# A nanobody against a glutaredoxin domain

The target, a glutaredoxin domain-containing protein or one domain of it: MNFTVYSKDGCPYCDRIKQVLTLAKLQHVVYDLNTDFNRQEFYEEFGNGATFPQVTCNGKKLGGCTDTVHYLREHNFV

The starting binder, a nanobody (VHH): QVQLQESGGGLVQPGGSLRLSCAASGRSFSGYDWSWFRQAPGKEREFVATAMAVLDATFYADSVQGRFTVSRDNAKNTVYLQMNSLKPEDTAVYYCAIEDTSLGRDEPDYWGQGTQVTVSS

Modelled complex:
Amino acid sequence: MNFTVYSKDGCPYCDRIKQVLTLAKLQHVVYDLNTDFNRQEFYEEFGNGATFPQVTCNGKKLGGCTDTVHYLREHNFV
Amino acid sequence: QVQLQESGGGLVQPGGSLRLSCAASGRSFSGYDWSWFRQAPGKEREFVATAMAVLDATFYADSVQGRFTVSRDNAKNTVYLQMNSLKPEDTAVYYCAIEDTSLGRDEPDYWGQGTQVTVSS
Repeated sequence: MNFTVYSKDGCPYCDRIKQVLTLAKLQHVVYDLNTDFNRQEFYEEFGNGATFPQVTCNGKKLGGCTDTVHYLREHNFV
Repeated sequence: QVQLQESGGGLVQPGGSLRLSCAASGRSFSGYDWSWFRQAPGKEREFVATAMAVLDATFYADSVQGRFTVSRDNAKNTVYLQMNSLKPEDTAVYYCAIEDTSLGRDEPDYWGQGTQVTVSS
């Protein structure tokens, strides 16, 4: 299982989900805004008006930090 | 009905300490994430700390890391914020908040009324 976190600087929920995945010992990669992608690419992928973070698992879009924590609890990873 | 009530704010000198409390009523929140936010005059509300229900995890804004400690007492339905080494830039109204992870939003669902913390000589 591979999680991908689309993140930006100054984003507490971004930092929170990264820490949750680390503490849960789940493999993940972090893509940073303006390093690994830009806002146009972000909105094309996640929709106009999408907010940070966005998380995928094996390509499936989970949503933000809150949605991802819910997913982890539902599947007993936490 | 859910209510969050902060207490413990006040005036303190730089380098001092305060302990904030936030008591919830109406239901148990032992399975929820508890957060602290603050808002200084003329500024946007900013995140301070979270005590998550899962993994006993805590998370802090960079500006308070190492100085503030969040904790919870589920039996008292209460969260605490221990603030040490206080600085004038910590002056703000501090808000307790509760986040329901099942609602699918990256934002708190319940807010307290706030307690003033003033750090000044």

The site is largely helical. One stretch of the target presents P12, Y13 and the positively charged R16, followed by the nonpolar V20 and L23. Another runs from C65 and T66 to V69 and R73, with V78 on a loop beyond. The binder's CDR2 lies across R16 and the nonpolar residues, CDR3 reaches Y13, R16 and the area around T66, and CDR1 touches R73.

All structures and binding changes described here are computational predictions rather than experimental observations. Residues are numbered sequentially along each chain, not by an antibody scheme. Each variant is made from, and compared with, the best design so far, called the parent sequence.

## Around target Y13, R16 and T66

The swap E99->M replaces a CDR3 glutamate that forms a salt bridge with target R16 and both hydrogen-bonds to and rests against target Y13. Computed binding goes down. The variant has no reliable modelled pose, but methionine lacks the carboxylate behind both polar contacts, which is the likely cost.

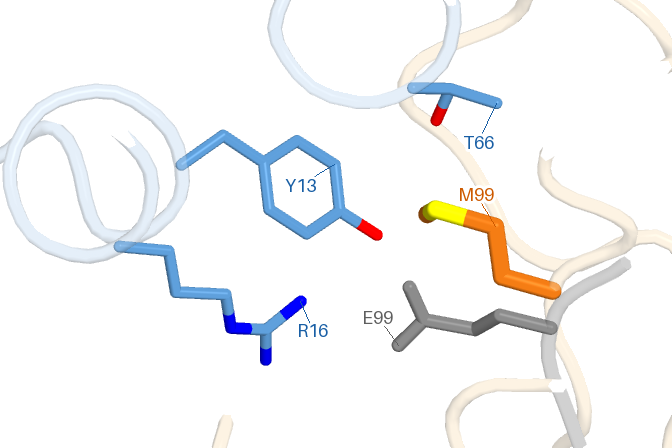
Binder E99->M beside target Y13, R16 and T66, with the old side chain in gray, the new one in orange and target residues in blue. Throughout, dashed lines are the polar contacts of just the one model drawn; some don't hold up in repeat predictions, and the text doesn't count them.

Also in CDR3, D106->S changes an aspartate that lies against target Y13 and C65 and hydrogen-bonds to the T66 side chain and the backbone of C65 and T66. The swap is predicted to be deleterious, and the new contacts are uncertain. A carboxylate can accept several hydrogen bonds at once, an arrangement that a short, neutral serine probably cannot reproduce.

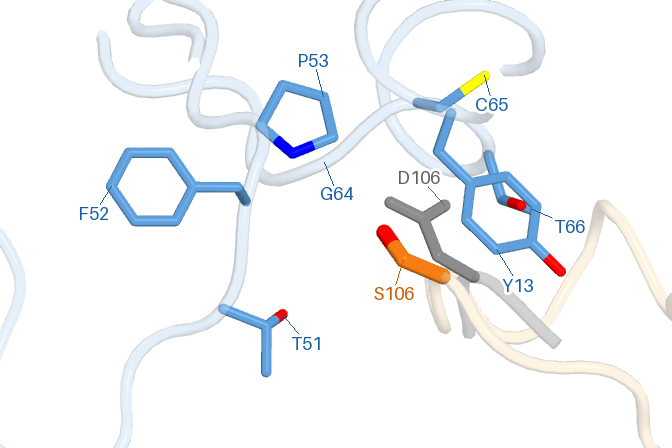
Binder D106->S with target residues including Y13, C65 and T66.

In CDR1, S35->R replaces a serine that just grazes target R16. Predicted binding is reduced. No dependable pose emerges, though a bulky cation so near R16 could plausibly crowd and repel it.

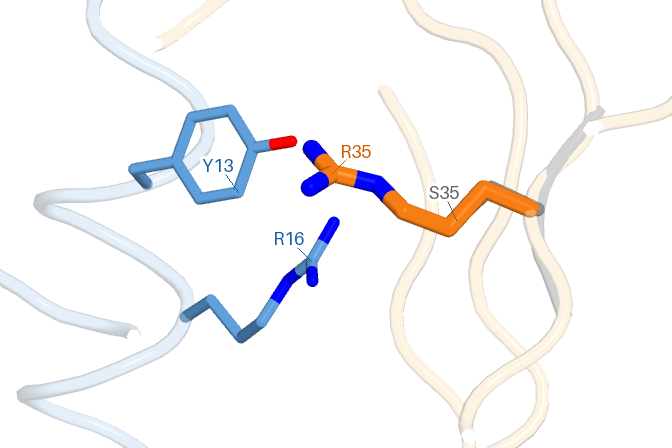
Binder S35->R, laid onto the parent's pose, with target Y13 and R16.

The variant E99->F + T101->L + R105->L alters three CDR3 residues: E99 engages target Y13 and R16, T101 sits against target T66 and V69, and the R105 backbone hydrogen-bonds to target T66. The combination is predicted to destabilize the complex, and its geometry is unresolved. Losing the acid at 99 may be enough, but the three effects cannot be separated here.

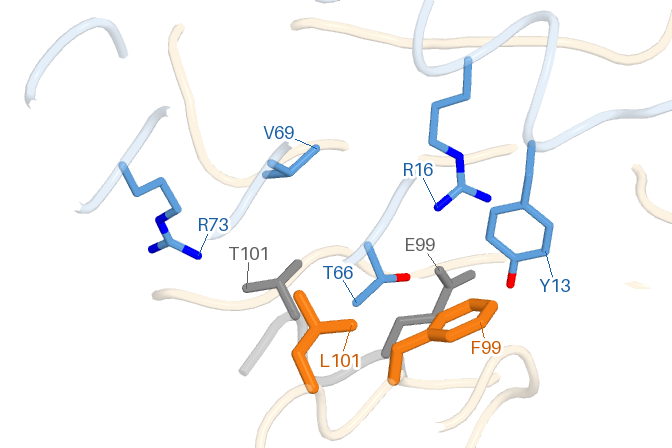
Binder E99->F + T101->L, laid onto the parent's pose, with target Y13, R16, T66, V69 and R73.

## Backbone contacts with target R73 and T66

G31->Y adds an aromatic ring to a CDR1 position whose backbone hydrogen-bonds to target R73. Predicted binding is essentially unchanged. Tyrosine keeps that bond and gains no other contact, suggesting that the main chain does the work here.

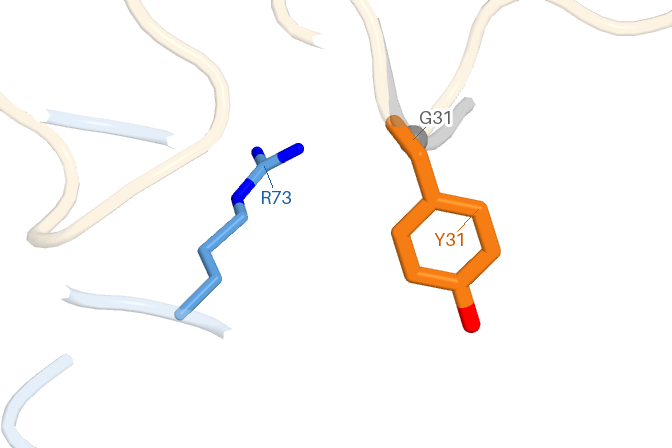
Binder G31->Y beside target R73.

R105->K exchanges one cation for another where the binder's backbone bonds to target T66. The swap is predicted to be neutral. Lysine makes no lasting contact with the target, so that bond seems to contribute little. The starting design remains the parent sequence.

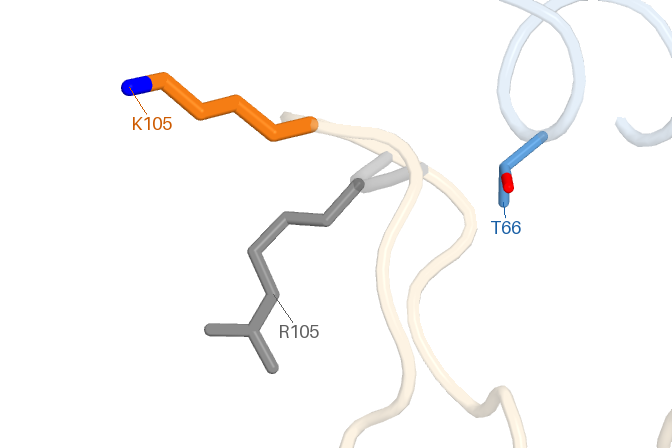
Binder R105->K beside target T66.

## CDR3 between the target's helices

D106->G removes the side chain that meets target Y13, C65 and T66. Computed binding goes down, and the binder cannot be placed with confidence. As with serine, loss of the carboxylate's hydrogen bonds is the likely cause, and glycine may also loosen the loop.

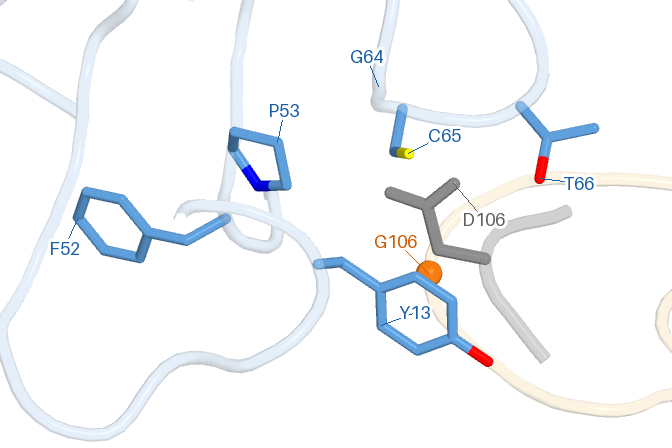
Binder D106->G with target residues including Y13, G64, C65 and T66.

T101->P replaces the threonine resting on target T66 and V69. Predicted binding is improved, and this variant becomes the parent sequence. Proline only brushes target T66 and H70, so the contacts do not explain the gain. Its ring restricts the backbone and may hold CDR3 in a shape suited to the site.

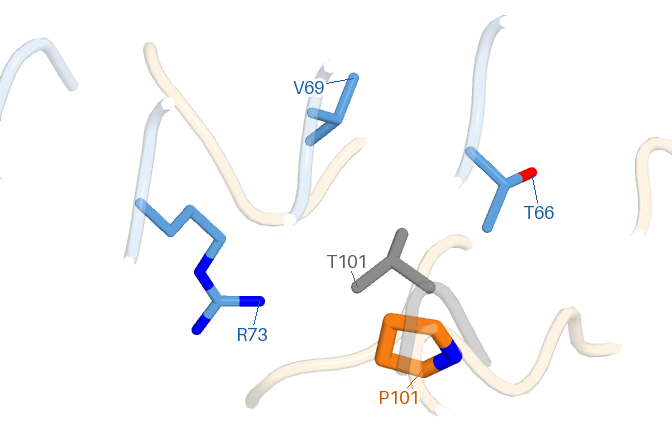
Binder T101->P with target T66, V69 and R73.

D106->Q puts an amide in place of the aspartate, which in the new parent lies against target Y13, G64 and C65 and still bonds to C65 and T66. This is predicted to destabilize the complex, with no trustworthy pose to inspect. Glutamine can form hydrogen bonds but is longer and uncharged, so polarity alone appears insufficient.

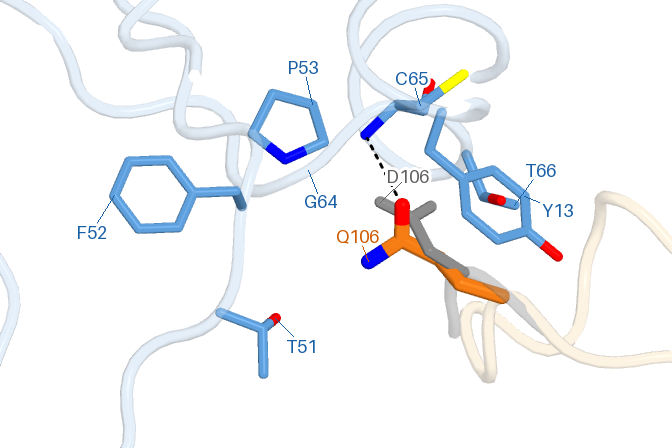
Binder D106->Q with target residues including Y13, G64, C65 and T66.

G31->Q + D33->Y + D106->L spans CDR1 and CDR3. The G31 backbone bonds to target R73, D33 lightly contacts target R16, and D106 holds its hydrogen bonds to target C65 and T66. Computed binding goes down sharply, and the new contacts cannot be assigned. Leucine's side chain cannot form the aspartate's bonds, which makes it a suspect, although the CDR1 swaps may add to the loss.

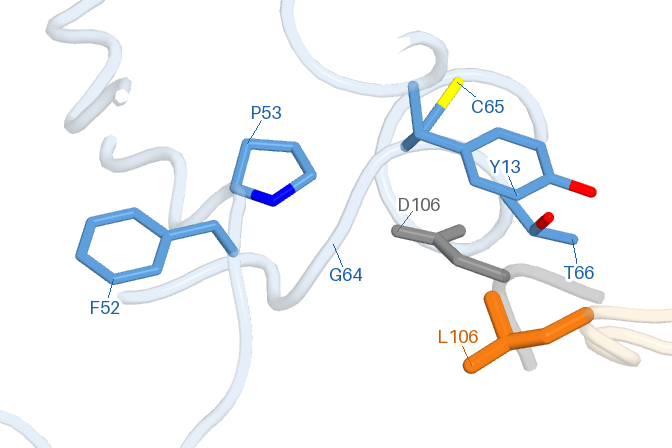
Binder D106->L with target residues including Y13, G64, C65 and T66.

E99->F, this time alone, replaces the glutamate paired with target Y13 and R16. The swap is predicted to be strongly deleterious, and no reliable pose results. Like methionine, phenylalanine gives up the charge, and its rigid ring may also fit poorly beside these two target residues.

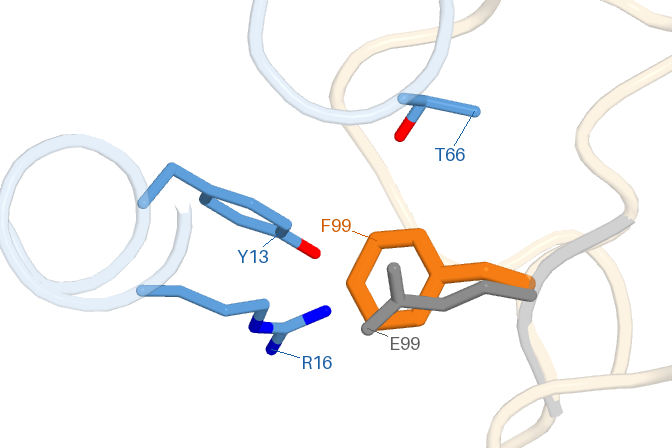
Binder E99->F, laid onto the parent's pose, with target Y13, R16 and T66.

P108->L changes a CDR3 proline that makes only glancing contact with target Y13. Predicted binding is greatly reduced. The variant's placement is uncertain, and so slight a contact hardly accounts for the loss. Proline may instead shape the stretch of loop that presents binder D106.

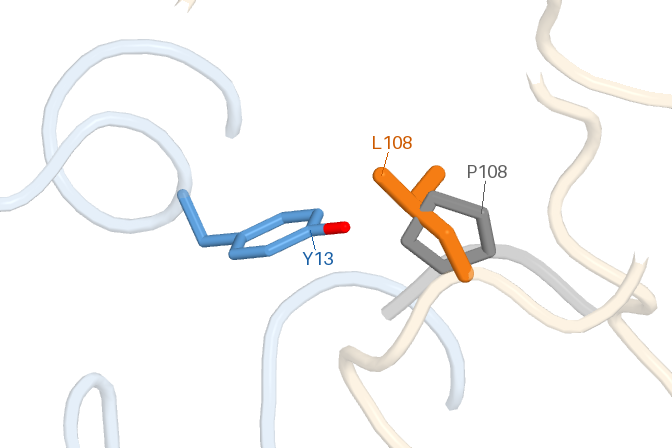
Binder P108->L beside target Y13.

E99->D shortens the acid facing target Y13 and R16 by one methylene group. Computed binding goes up, and the swap joins P101 in the parent sequence. Aspartate retains the salt bridge to R16 as well as the hydrogen bond and packing with Y13. The contacts thus give no clear reason for the gain, but a less flexible side chain may give up less freedom in making them.

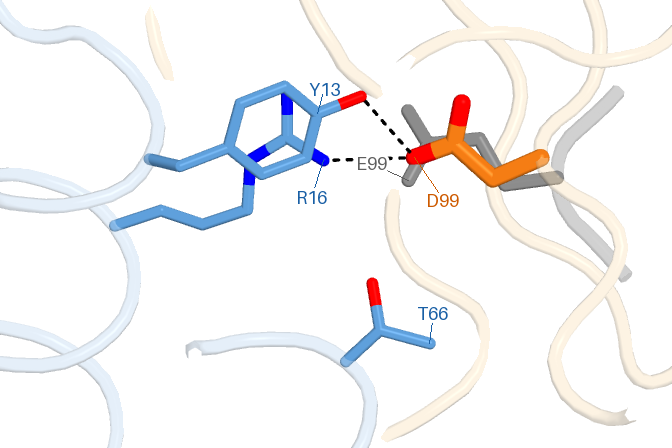
Binder E99->D with target Y13, R16 and T66.

G104->D introduces an acid where the binder's glycine skims target T66 and D67. The swap is predicted to be deleterious and is not kept. The new carboxylate lies close to that of target D67, and their repulsion probably outweighs a hydrogen bond gained between binder S35 and target R16.

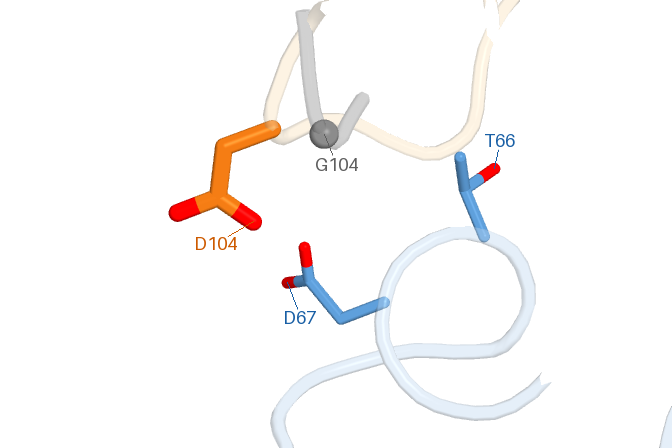
Binder G104->D with target T66 and D67.

## The target surface from D67 to V78

A53->I + V54->I + D100->T combines two CDR2 swaps with one in CDR3. Binder V54 rests on target V69 and V78, while A53 and D100 have no consistent partner. The set is predicted to stabilize the complex, and all three swaps are carried forward.

Binder I53 now lies against target V69, H70 and R73, I54 adds target R73 to its contacts, and T100 grazes target T66. Elsewhere, binder Y32, M52 and D99 gain packing with target H70, V69 and T66, respectively, while the backbones of binder R105 and E107 lose their bonds to target T66 and Y13. Fuller burial of nonpolar surface is a plausible explanation, but no single swap can be credited.

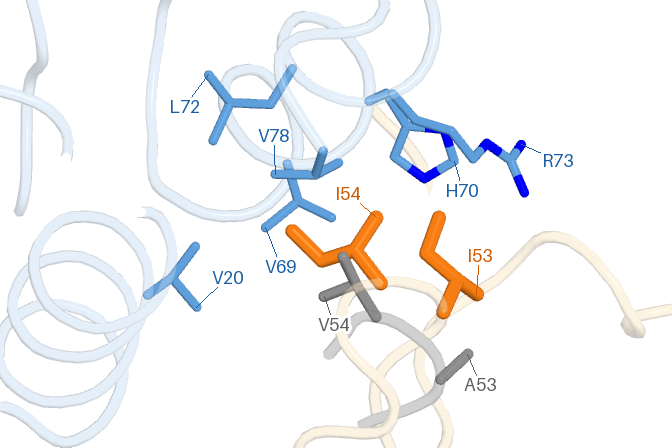
Binder A53->I + V54->I with target V20, V69, H70, L72, R73 and V78.

S102->K places a positive charge at a CDR3 position whose backbone hydrogen-bonds to target D67. Computed binding stays about the same, and the parent keeps serine. The backbone bond persists and binder P101 gains contact with D67, but lysine forms no salt bridge, which may be why its charge brings no benefit.

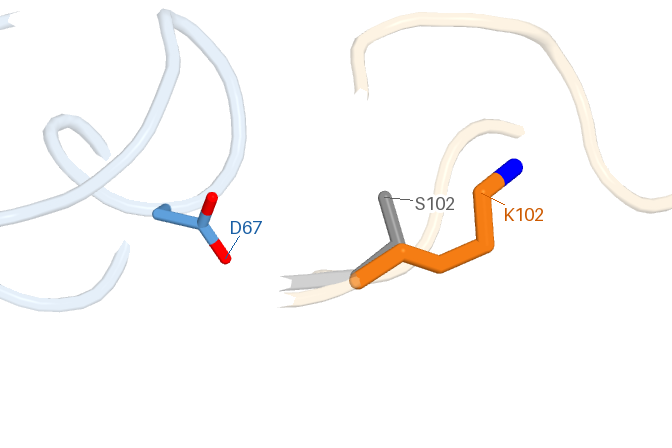
Binder S102->K beside target D67.

## CDR2 beside target P12, R16 and Q19

F59->Q replaces a CDR2 ring that lies against target R16 and Q19. The swap is predicted to be beneficial and is retained. Glutamine still packs against R16 and now hydrogen-bonds to it and to the backbone of target P12. Binder D33 gains a salt bridge with R16, and the backbone of binder T58 bonds to target Q19. Meanwhile binder M52, I53 and L55 lose contact with target V69, H70 and A24, respectively. An amide both donates and accepts hydrogen bonds, and the richer polar network around R16 probably more than repays the lost packing.

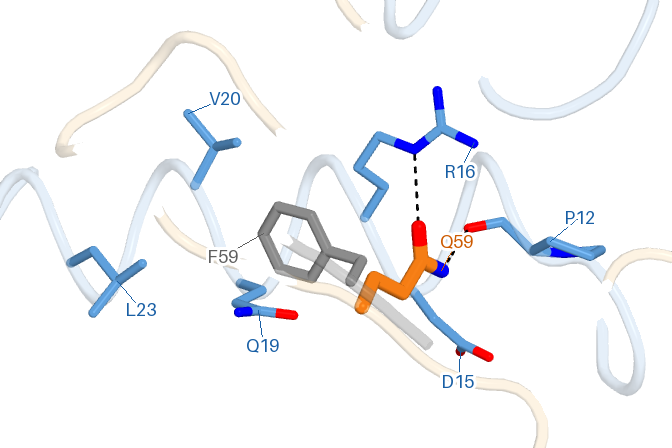
Binder F59->Q with target residues including P12, D15, R16 and Q19.

## The whole interface

The best design overall: QVQLQESGGGLVQPGGSLRLSCAASGRSFSGYDWSWFRQAPGKEREFVATAMIILDATQYADSVQGRFTVSRDNAKNTVYLQMNSLKPEDTAVYYCAIDTPSLGRDEPDYWGQGTQVTVSS

It carries A53->I + V54->I + F59->Q + E99->D + D100->T + T101->P. Its predicted binding is greatly improved over the start, and its interface is modelled with confidence.

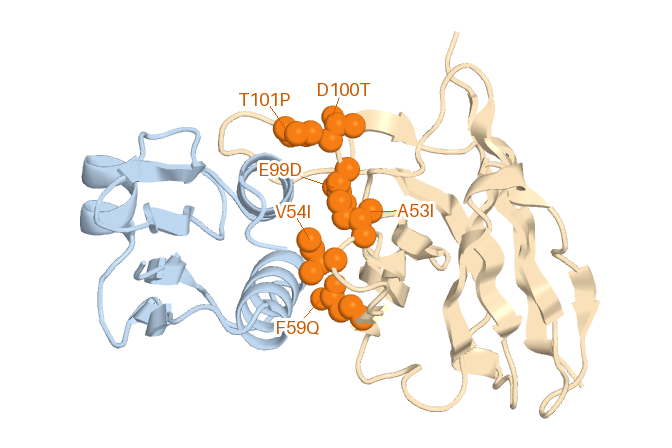
The final complex, with the target in pale blue, the binder in pale orange and the side chains that differ from the start as orange spheres.

The predictions favor a binder with two acidic anchors in CDR3. Position 99 pairs with target Y13 and R16, where aspartate outperforms glutamate, and methionine and phenylalanine fall short of both. Aspartate at 106 bonds to target C65 and T66, and no replacement tried matches it. Prolines at binder 101 and 108 are also preferred, possibly because they shape the loop carrying these anchors.

In CDR2, the predictions favor a hydrogen-bonding glutamine at 59, which joins binder D33, T50 and D99 around target R16. Nonpolar side chains at binder 52 to 55 cover target V20, L23, V69 and V78, although the isoleucines at 53 and 54 are supported only together with T100.

The single swaps at binder 31, 102 and 105, made where the parent bonds through its backbone, leave computed binding about level. The changes to avoid are removing either anchor's carboxylate, putting leucine in place of P108, and bringing like charges together, as with a cation at binder 35 near target R16 or an acid at binder 104 beside target D67.